Side-chain swaps in a minibinder against a DUF488 family protein

The target is a DUF488 family protein from Thermus.

Target sequence: MSDVLTIGYEGLSLNTFLDILKSNGVNLVADVRDLPLSRKRGFSKTPLKEALAKEGIFYRHFPELGAPKPLRLCLQKSGDWQTYQRSYLQLLAQRVGALEELGLLLREYRVCLLCFEEDPSQCHRSLVGRALVETGWAQGVTDLRKGAVPASSSAR

Starting binder sequence: QNEEEDRGLTPIEKDFRLWARNNPDKAEEGLRKMSPMQLFIFFVVMMHIAILDGTAEEFLSPQ

A model of the two together, with the target as the first chain:
Amino acid sequence: MSDVLTIGYEGLSLNTFLDILKSNGVNLVADVRDLPLSRKRGFSKTPLKEALAKEGIFYRHFPELGAPKPLRLCLQKSGDWQTYQRSYLQLLAQRVGALEELGLLLREYRVCLLCFEEDPSQCHRSLVGRALVETGWAQGVTDLRKGAVPASSSAR
Amino acid sequence: QNEEEDRGLTPIEKDFRLWARNNPDKAEEGLRKMSPMQLFIFFVVMMHIAILDGTAEEFLSPQ
């Protein structure tokens, strides 16, 4: 049983993003964006999948694990993280098949969850990660950030 | 996309517990279709919601 990794591409170039993933041994990106579209070059679904494939990294989109736009706009306007959490978890309770599928991938791949926000505490990916831990699919959650050093290198 | 995005959330997506209370037969049918692992995941997520709603704290804090 291993950690699930997470990353937000806010503030990252595509090259820096790929370097962080490679340095941490990620071999599958689980895209948990509701809509996998971005004004940032390289981060829309198709170009991202192609860039990952060049690095030997698999890509899976989980639209059912995405945070719908109405929820995201409500959080942006109100700042009410508790209400956002409650609303998102109610959706997740209806999407347990998608969560199970993601959990099964963790048995075979070093999986990194992808969304936009740099800060995981402001993103539904933290709720997905917690759910994977609470259900026993992951030992913990490791949030990858700019300049991240692989956890194994810190053993010395 | 458009103004219909707010309408893209069904009652079940907005508040499952309230919807289930008002639609018990449909909620029971949904649960019956789940595998044992899916039911486990479902109840873990519902417990997390209960903690956020303060139900777990009320249980631990006698009145």
């Amino acid at each position: 049983m291993s950690d699930v990794l997470t990353i937000g591409y806010e503030g990252l170039s595509l090259n820096t993003f790929l370097d962080i993933l490679k340095s941490n041994g990620v071999n599958l990106v689980a895209d948990v964006r509701d809509l996998p579209l971005s004004r940032k070059r390289g981060f829309s679904k198709t170009p991202l999948k192609e860039a990952l494939a060049k690095e030997g990294i698999f890509y899976r989109h989980f639209p059912e694990l995405g945070a719908p736009k109405p929820l995201r706009l409500c959080l942006q306007k109100s700042g009410d993280w508790q209400t956002y959490q409650r609303s998102y978890l109610q959706l997740l309770a209806q999407r347990v098949g998608a969560l199970e599928e993601l959990g099964l991938l963790l048995r075979e791949y070093r999986v990194c969850l992808l969304c936009f926000e740099e800060d995981p505490s402001q993103c539904h990916r933290s709720l997905v990660g917690r759910a994977l831990v609470e259900t026993g699919w992951a030992q913990g959650v490791t949030d990858l950030r700019k300049g991240a050093v692989p956890a194994s290198s810190s053993a010395r | 996309q458009n103004e219909e995005e707010d309408r893209g959330l069904t009652p079940i997506e907005k508040d499952f517990r309230l919807w289930a209370r008002n639609n018990p037969d449909k909620a029971e049918e949904g649960l019956r279709k789940m595998s044992p692992m899916q039911l486990f995941i479902f109840f873990v997520v519902m417990m997390h919601i209960a903690i956020l709603d303060g139900t777990a704290e009320e249980f631990l804090s006698p009145q």

All structures here are computed, so every effect on binding is a prediction rather than a measurement.

1. V45A causes a large decrease in predicted affinity. In the parent, here the starting design, Val45 of the binder's third helix rests against target Leu89, Leu92 and Ala93. The alanine mutant cannot be placed reliably on the target. Valine probably fits this nonpolar patch closely, and a lone methyl group would leave it underfilled.

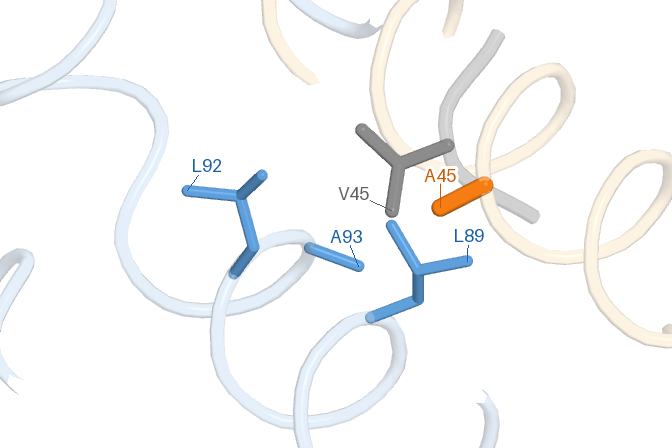
V45A beside target Leu89, Leu92 and Ala93, with the old side chain gray, the new one orange and target residues blue. Throughout, dashed lines are the polar contacts of just the one model drawn; the text follows the consensus of the predictions, so the two can differ.

2. With I41R, predicted affinity decreases sharply. Binder Ile41, a turn earlier in the same helix, lies among target Val96, Leu99, Glu100 and Thr135. Arginine might seem a partner for Glu100, but no dependable complex emerges. The likely difficulty is burying a long, charged side chain where a compact hydrocarbon sat.

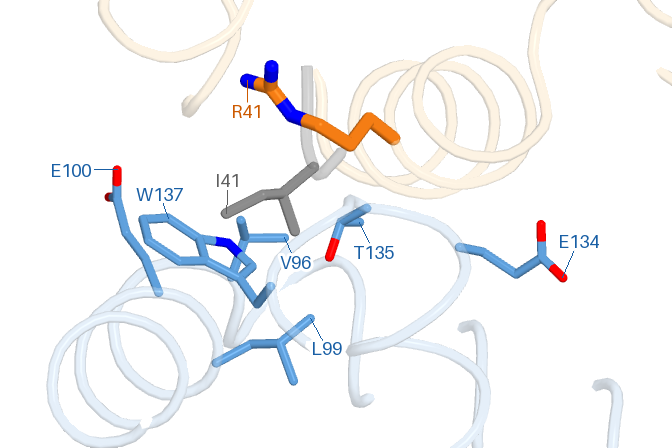
I41R with target Val96, Leu99, Glu100 and Thr135.

3. E13K leaves predicted affinity essentially unchanged. Glu13, in the binder's first helix, leans on target Leu91 and forms a salt bridge with Arg95, whereas lysine only grazes Gln94. Since even reversing the charge costs so little, the salt bridge appears dispensable. The parent is retained.

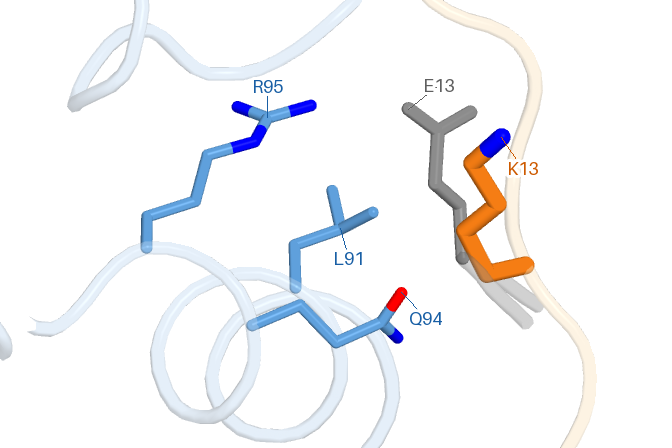
E13K with target Leu91, Gln94 and Arg95.

4. Predicted affinity decreases with D53S. Binder Asp53, toward the end of the third helix, pairs with target Arg86. Serine is neutral and cannot reproduce that salt bridge, and the mutant's position on the target becomes uncertain. Unlike the ion pair at Glu13, this one seems to help hold the complex together.

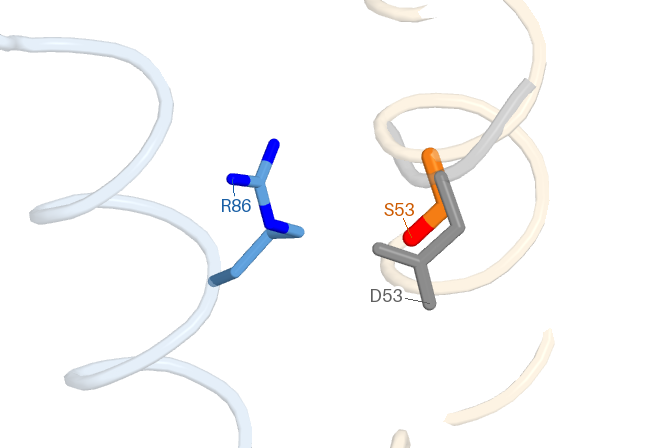
D53S with target Arg86.

5. Q38M brings a large decrease in predicted affinity. Gln38, early in the binder's third helix, lies against target Val96 and hydrogen bonds to Glu100. Methionine has a similar reach but no hydrogen-bond donor, and modeling finds no convincing arrangement for the mutant. The target carboxylate probably needs a polar partner here.

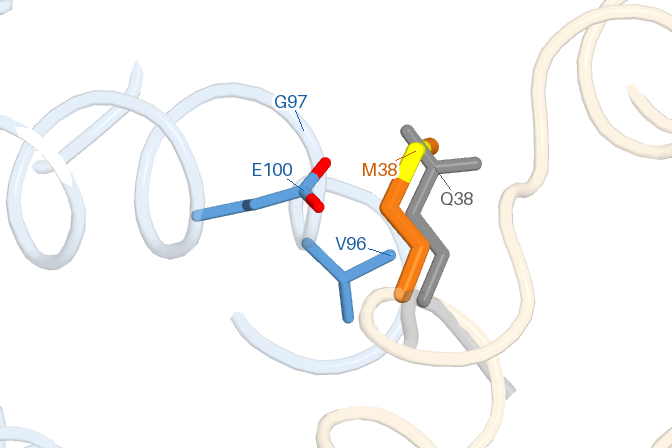
Q38M with target Val96, Gly97 and Glu100.

6. Predicted affinity increases with M34L. Binder residue 34, in the loop before the third helix, touches target Val96 as either methionine or leucine. The contacts therefore do not explain the gain, although the less flexible leucine may pay a smaller price for settling into place. This mutant becomes the parent.

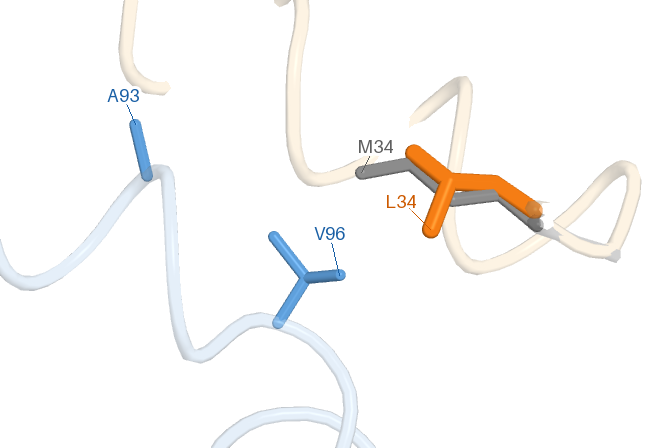
M34L with target Ala93 and Val96.

7. For Q38L, predicted affinity decreases steeply. The parent's Gln38 still contacts target Val96 and hydrogen bonds to Glu100, while the leucine mutant has no well-defined binding mode. Flexible methionine and branched leucine fare alike, which points to their shared lack of an amide. Nonpolar contact with Val96 is apparently not enough.

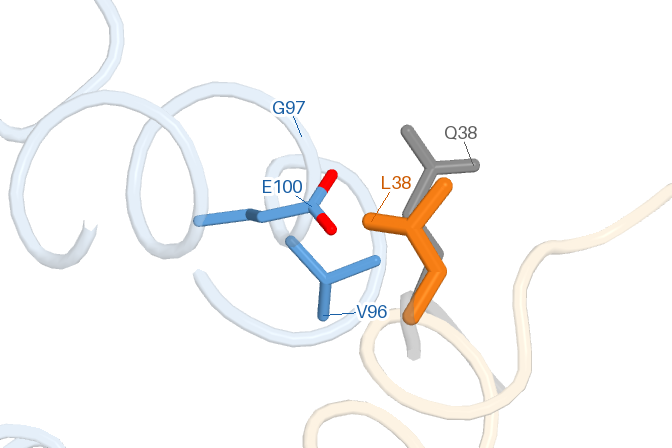
Q38L with target Val96, Gly97 and Glu100.

8. L52I makes little difference to predicted affinity. Leu52, late in the binder's third helix, lies along target Gln85 and Arg86, and its backbone hydrogen bonds to Gln82. Isoleucine preserves all of this and adds some packing against Gln82. Either isomer seems able to cover the carbon portions of these polar residues, and the parent keeps leucine.

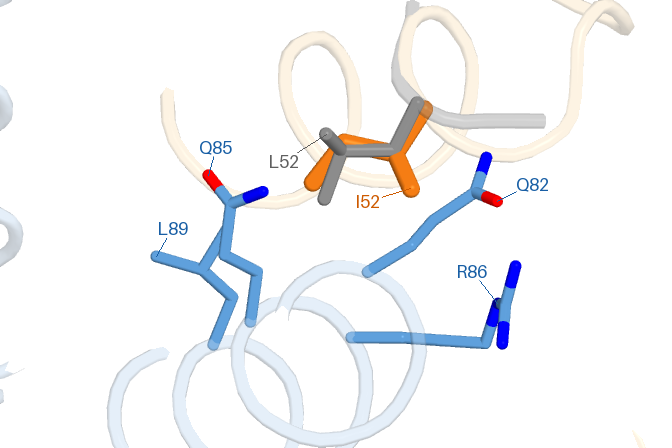
L52I with target Gln82, Gln85, Arg86 and Leu89.

9. L52Y produces a large decrease in predicted affinity. Tyrosine contacts target Gln82 and Arg86 but gives up Gln85, and the hydrogen bond from the binder's backbone is replaced by one to the backbone of Gln82. Elsewhere, binder Leu9, Ile12 and Glu13 lose their respective contacts with target Pro70, Gln94 and Leu91. The ring may be too bulky to sit as leucine does, though the part played by the distant losses is unclear.

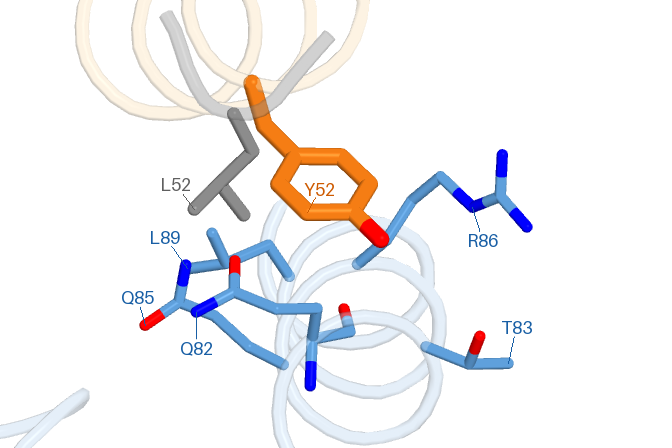
L52Y with target Gln82, Gln85 and Arg86.

10. With K26L, predicted affinity increases greatly. Position 26 lies in the binder's second helix, and neither lysine nor leucine makes a lasting contact with the target. Binder Leu9, Ile12 and Glu13 lose the same contacts as in the preceding mutant, so those are evidently not essential. The contacts offer no explanation for the gain; leucine might stabilize the binder's own fold. This mutant, which also carries M34L, becomes the parent.

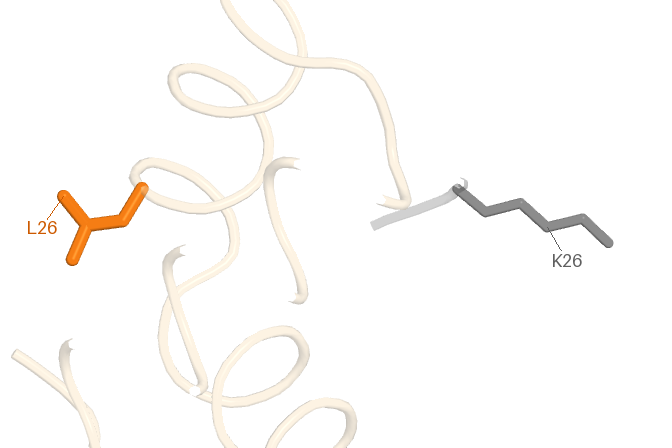
K26L, with the old binder laid onto the new pose and no target residue close enough to be drawn.

11. Predicted affinity holds roughly steady with F42K. Phe42, in the binder's third helix, meets target Ala93, while lysine meets Val96 instead. The position probably lies at the rim of the interface, where lysine can offer its methylene groups and keep its charge in water. An aromatic ring seems optional here, but the swap is not carried forward.

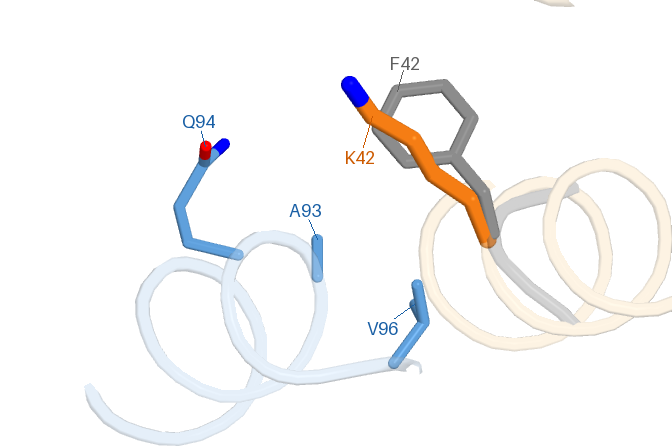
F42K with target Ala93, Gln94 and Val96.

12. H48R decreases predicted affinity severely. His48, in the binder's third helix, fits against target Leu89 and Arg130 and hydrogen bonds to the latter. No trustworthy complex is obtained with arginine. A neutral histidine can accept a hydrogen bond from Arg130, whereas arginine cannot and would presumably set one positive charge against another.

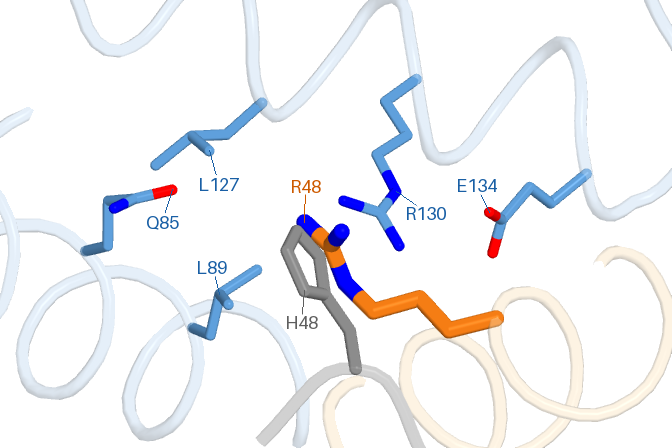
H48R, laid onto the parent's pose, with target Leu89, Arg130 and Glu134.

13. A large decrease in predicted affinity follows L52G. In the current parent, Leu52 contacts target Gln85 and keeps its backbone hydrogen bond to Gln82; with glycine, the binder's placement is unresolved. Glycine could in principle make that bond, but it offers no side chain for packing and tends to loosen helices. Together with isoleucine and tyrosine, it suggests a preference for a medium-sized aliphatic residue.

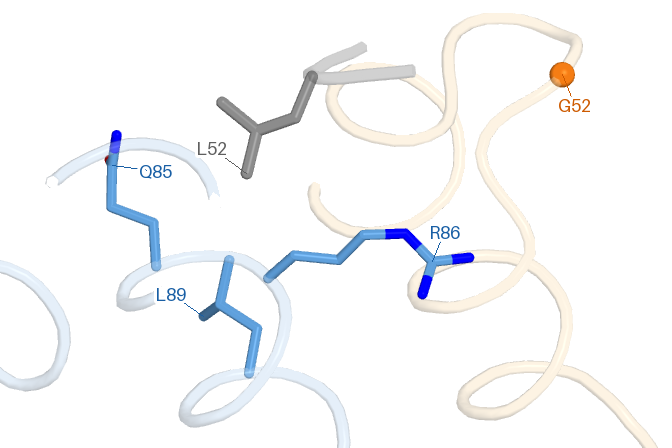
L52G, laid onto the parent's pose, with target Gln85, Arg86 and Leu89.

14. E13Q has no appreciable effect on predicted affinity. Binder Glu13 no longer has a persistent target contact in this parent, and glutamine establishes none. Neutralizing the charge matters as little as reversing it did, consistent with a position that contributes little to recognition. Glutamate stays.

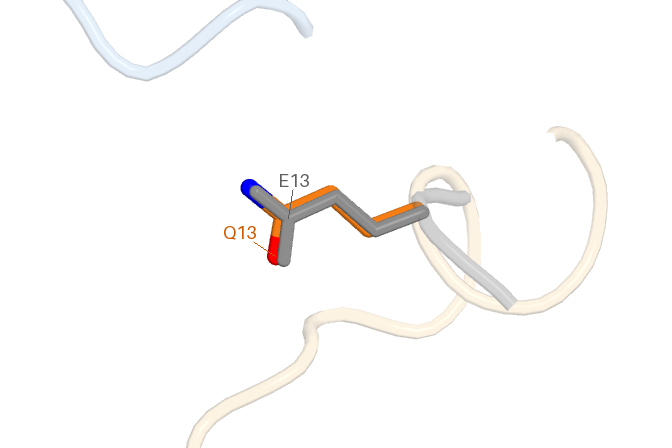
E13Q, with no target residue close enough to be drawn.

15. With F40W, predicted affinity is about the same. Phe40, in the binder's third helix, rests on target Thr135. Tryptophan maintains that contact and adds a hydrogen bond to the threonine's backbone. There seems to be room for a larger ring, but the new bond may merely replace one made with water. The parent is unchanged.

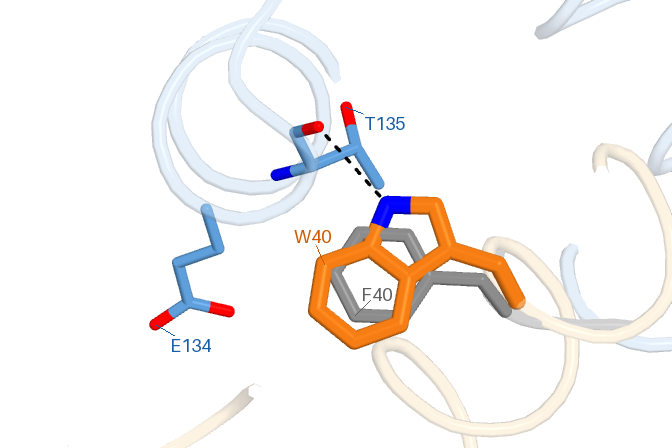
F40W with target Glu134 and Thr135.

16. Predicted affinity decreases drastically with V45Y. Binder Val45 still sits against target Leu89, Leu92 and Ala93, and the tyrosine mutant finds no credible fit. Both shrinking and enlarging this residue are thus costly. The site probably demands a close match in size, with too little space for a phenolic ring.

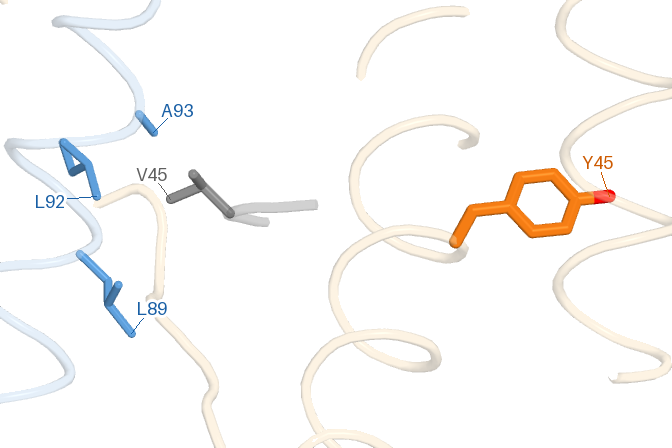
V45Y, laid onto the parent's pose, with target Leu89, Leu92 and Ala93.

17. I12V decreases predicted affinity. Ile12, in the binder's first helix, only brushes target Glu134, and valine does the same; elsewhere, binder Leu34 gains firmer contact with target Val96. These contacts do not account for the loss. Removing a carbon may weaken the binder's internal packing, and the parent keeps isoleucine.

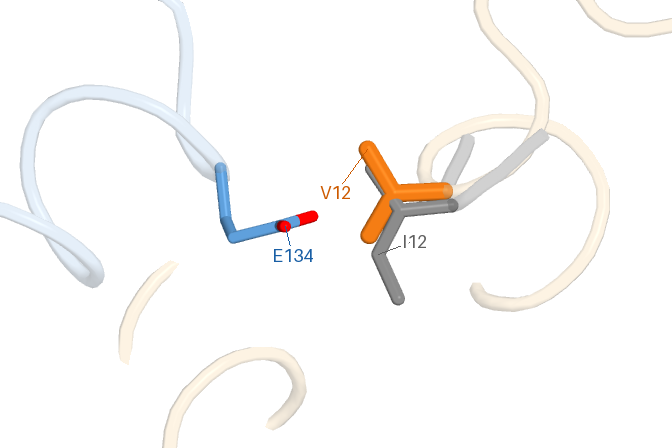
I12V with target Glu134.

18. L34F leaves predicted affinity near that of the parent. The binder's loop residue Leu34 now makes only glancing contact with target Val96. Phenylalanine lies more fully against it, and binder Phe42 also comes into contact with that valine. The added packing brings no clear benefit, suggesting that greater coverage of Val96 matters little, and the swap is not kept.

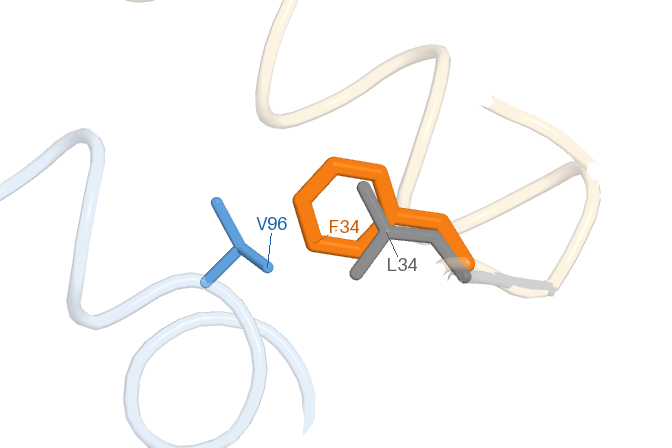
L34F with target Val96.

The best design overall is mutant 10, which combines M34L and K26L. Its predicted affinity is far higher than that of the starting design, and its interface is modeled with confidence.

Final binder sequence: QNEEEDRGLTPIEKDFRLWARNNPDLAEEGLRKLSPMQLFIFFVVMMHIAILDGTAEEFLSPQ

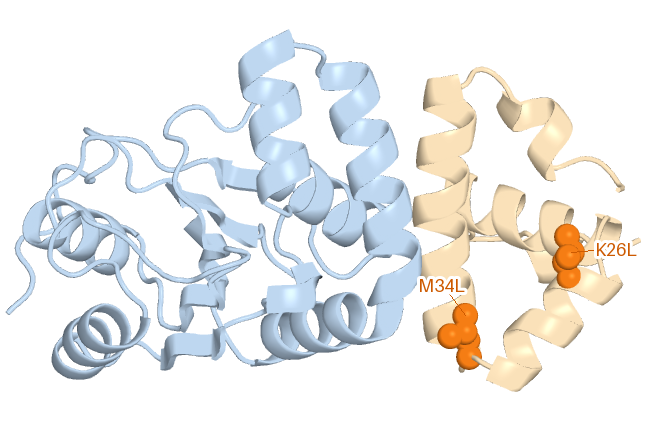
The whole final complex, with the target pale blue, the binder pale orange and the side chains changed by K26L and M34L as orange spheres.

For this target, the predictions favor a single helix, the binder's third, presenting closely fitted aliphatic residues alongside specific polar partners. At its center, Ile41 covers target Val96, Leu99, Glu100 and Thr135, while Val45 meets Leu89, Leu92 and Ala93. Farther along, leucine or isoleucine at 52 suits the surface around target Gln82 and Gln85. The favored polar residues are Gln38 for target Glu100, His48 for Arg130 and Asp53 for Arg86. Binder Met37, Val44 and Ile49 also touch the target, but their preferences are untested.

Binder positions 40 and 42 are more permissive, accepting tryptophan and lysine respectively, and charge at 13 matters little. Away from the main contacts, the predictions favor leucine at 26, leucine or phenylalanine at 34 and isoleucine at 12, for reasons the interface does not reveal. They argue against arginine at 41 or 48, much smaller or larger residues at 45 or 52, nonpolar replacements for Gln38 and loss of the carboxylate at 53.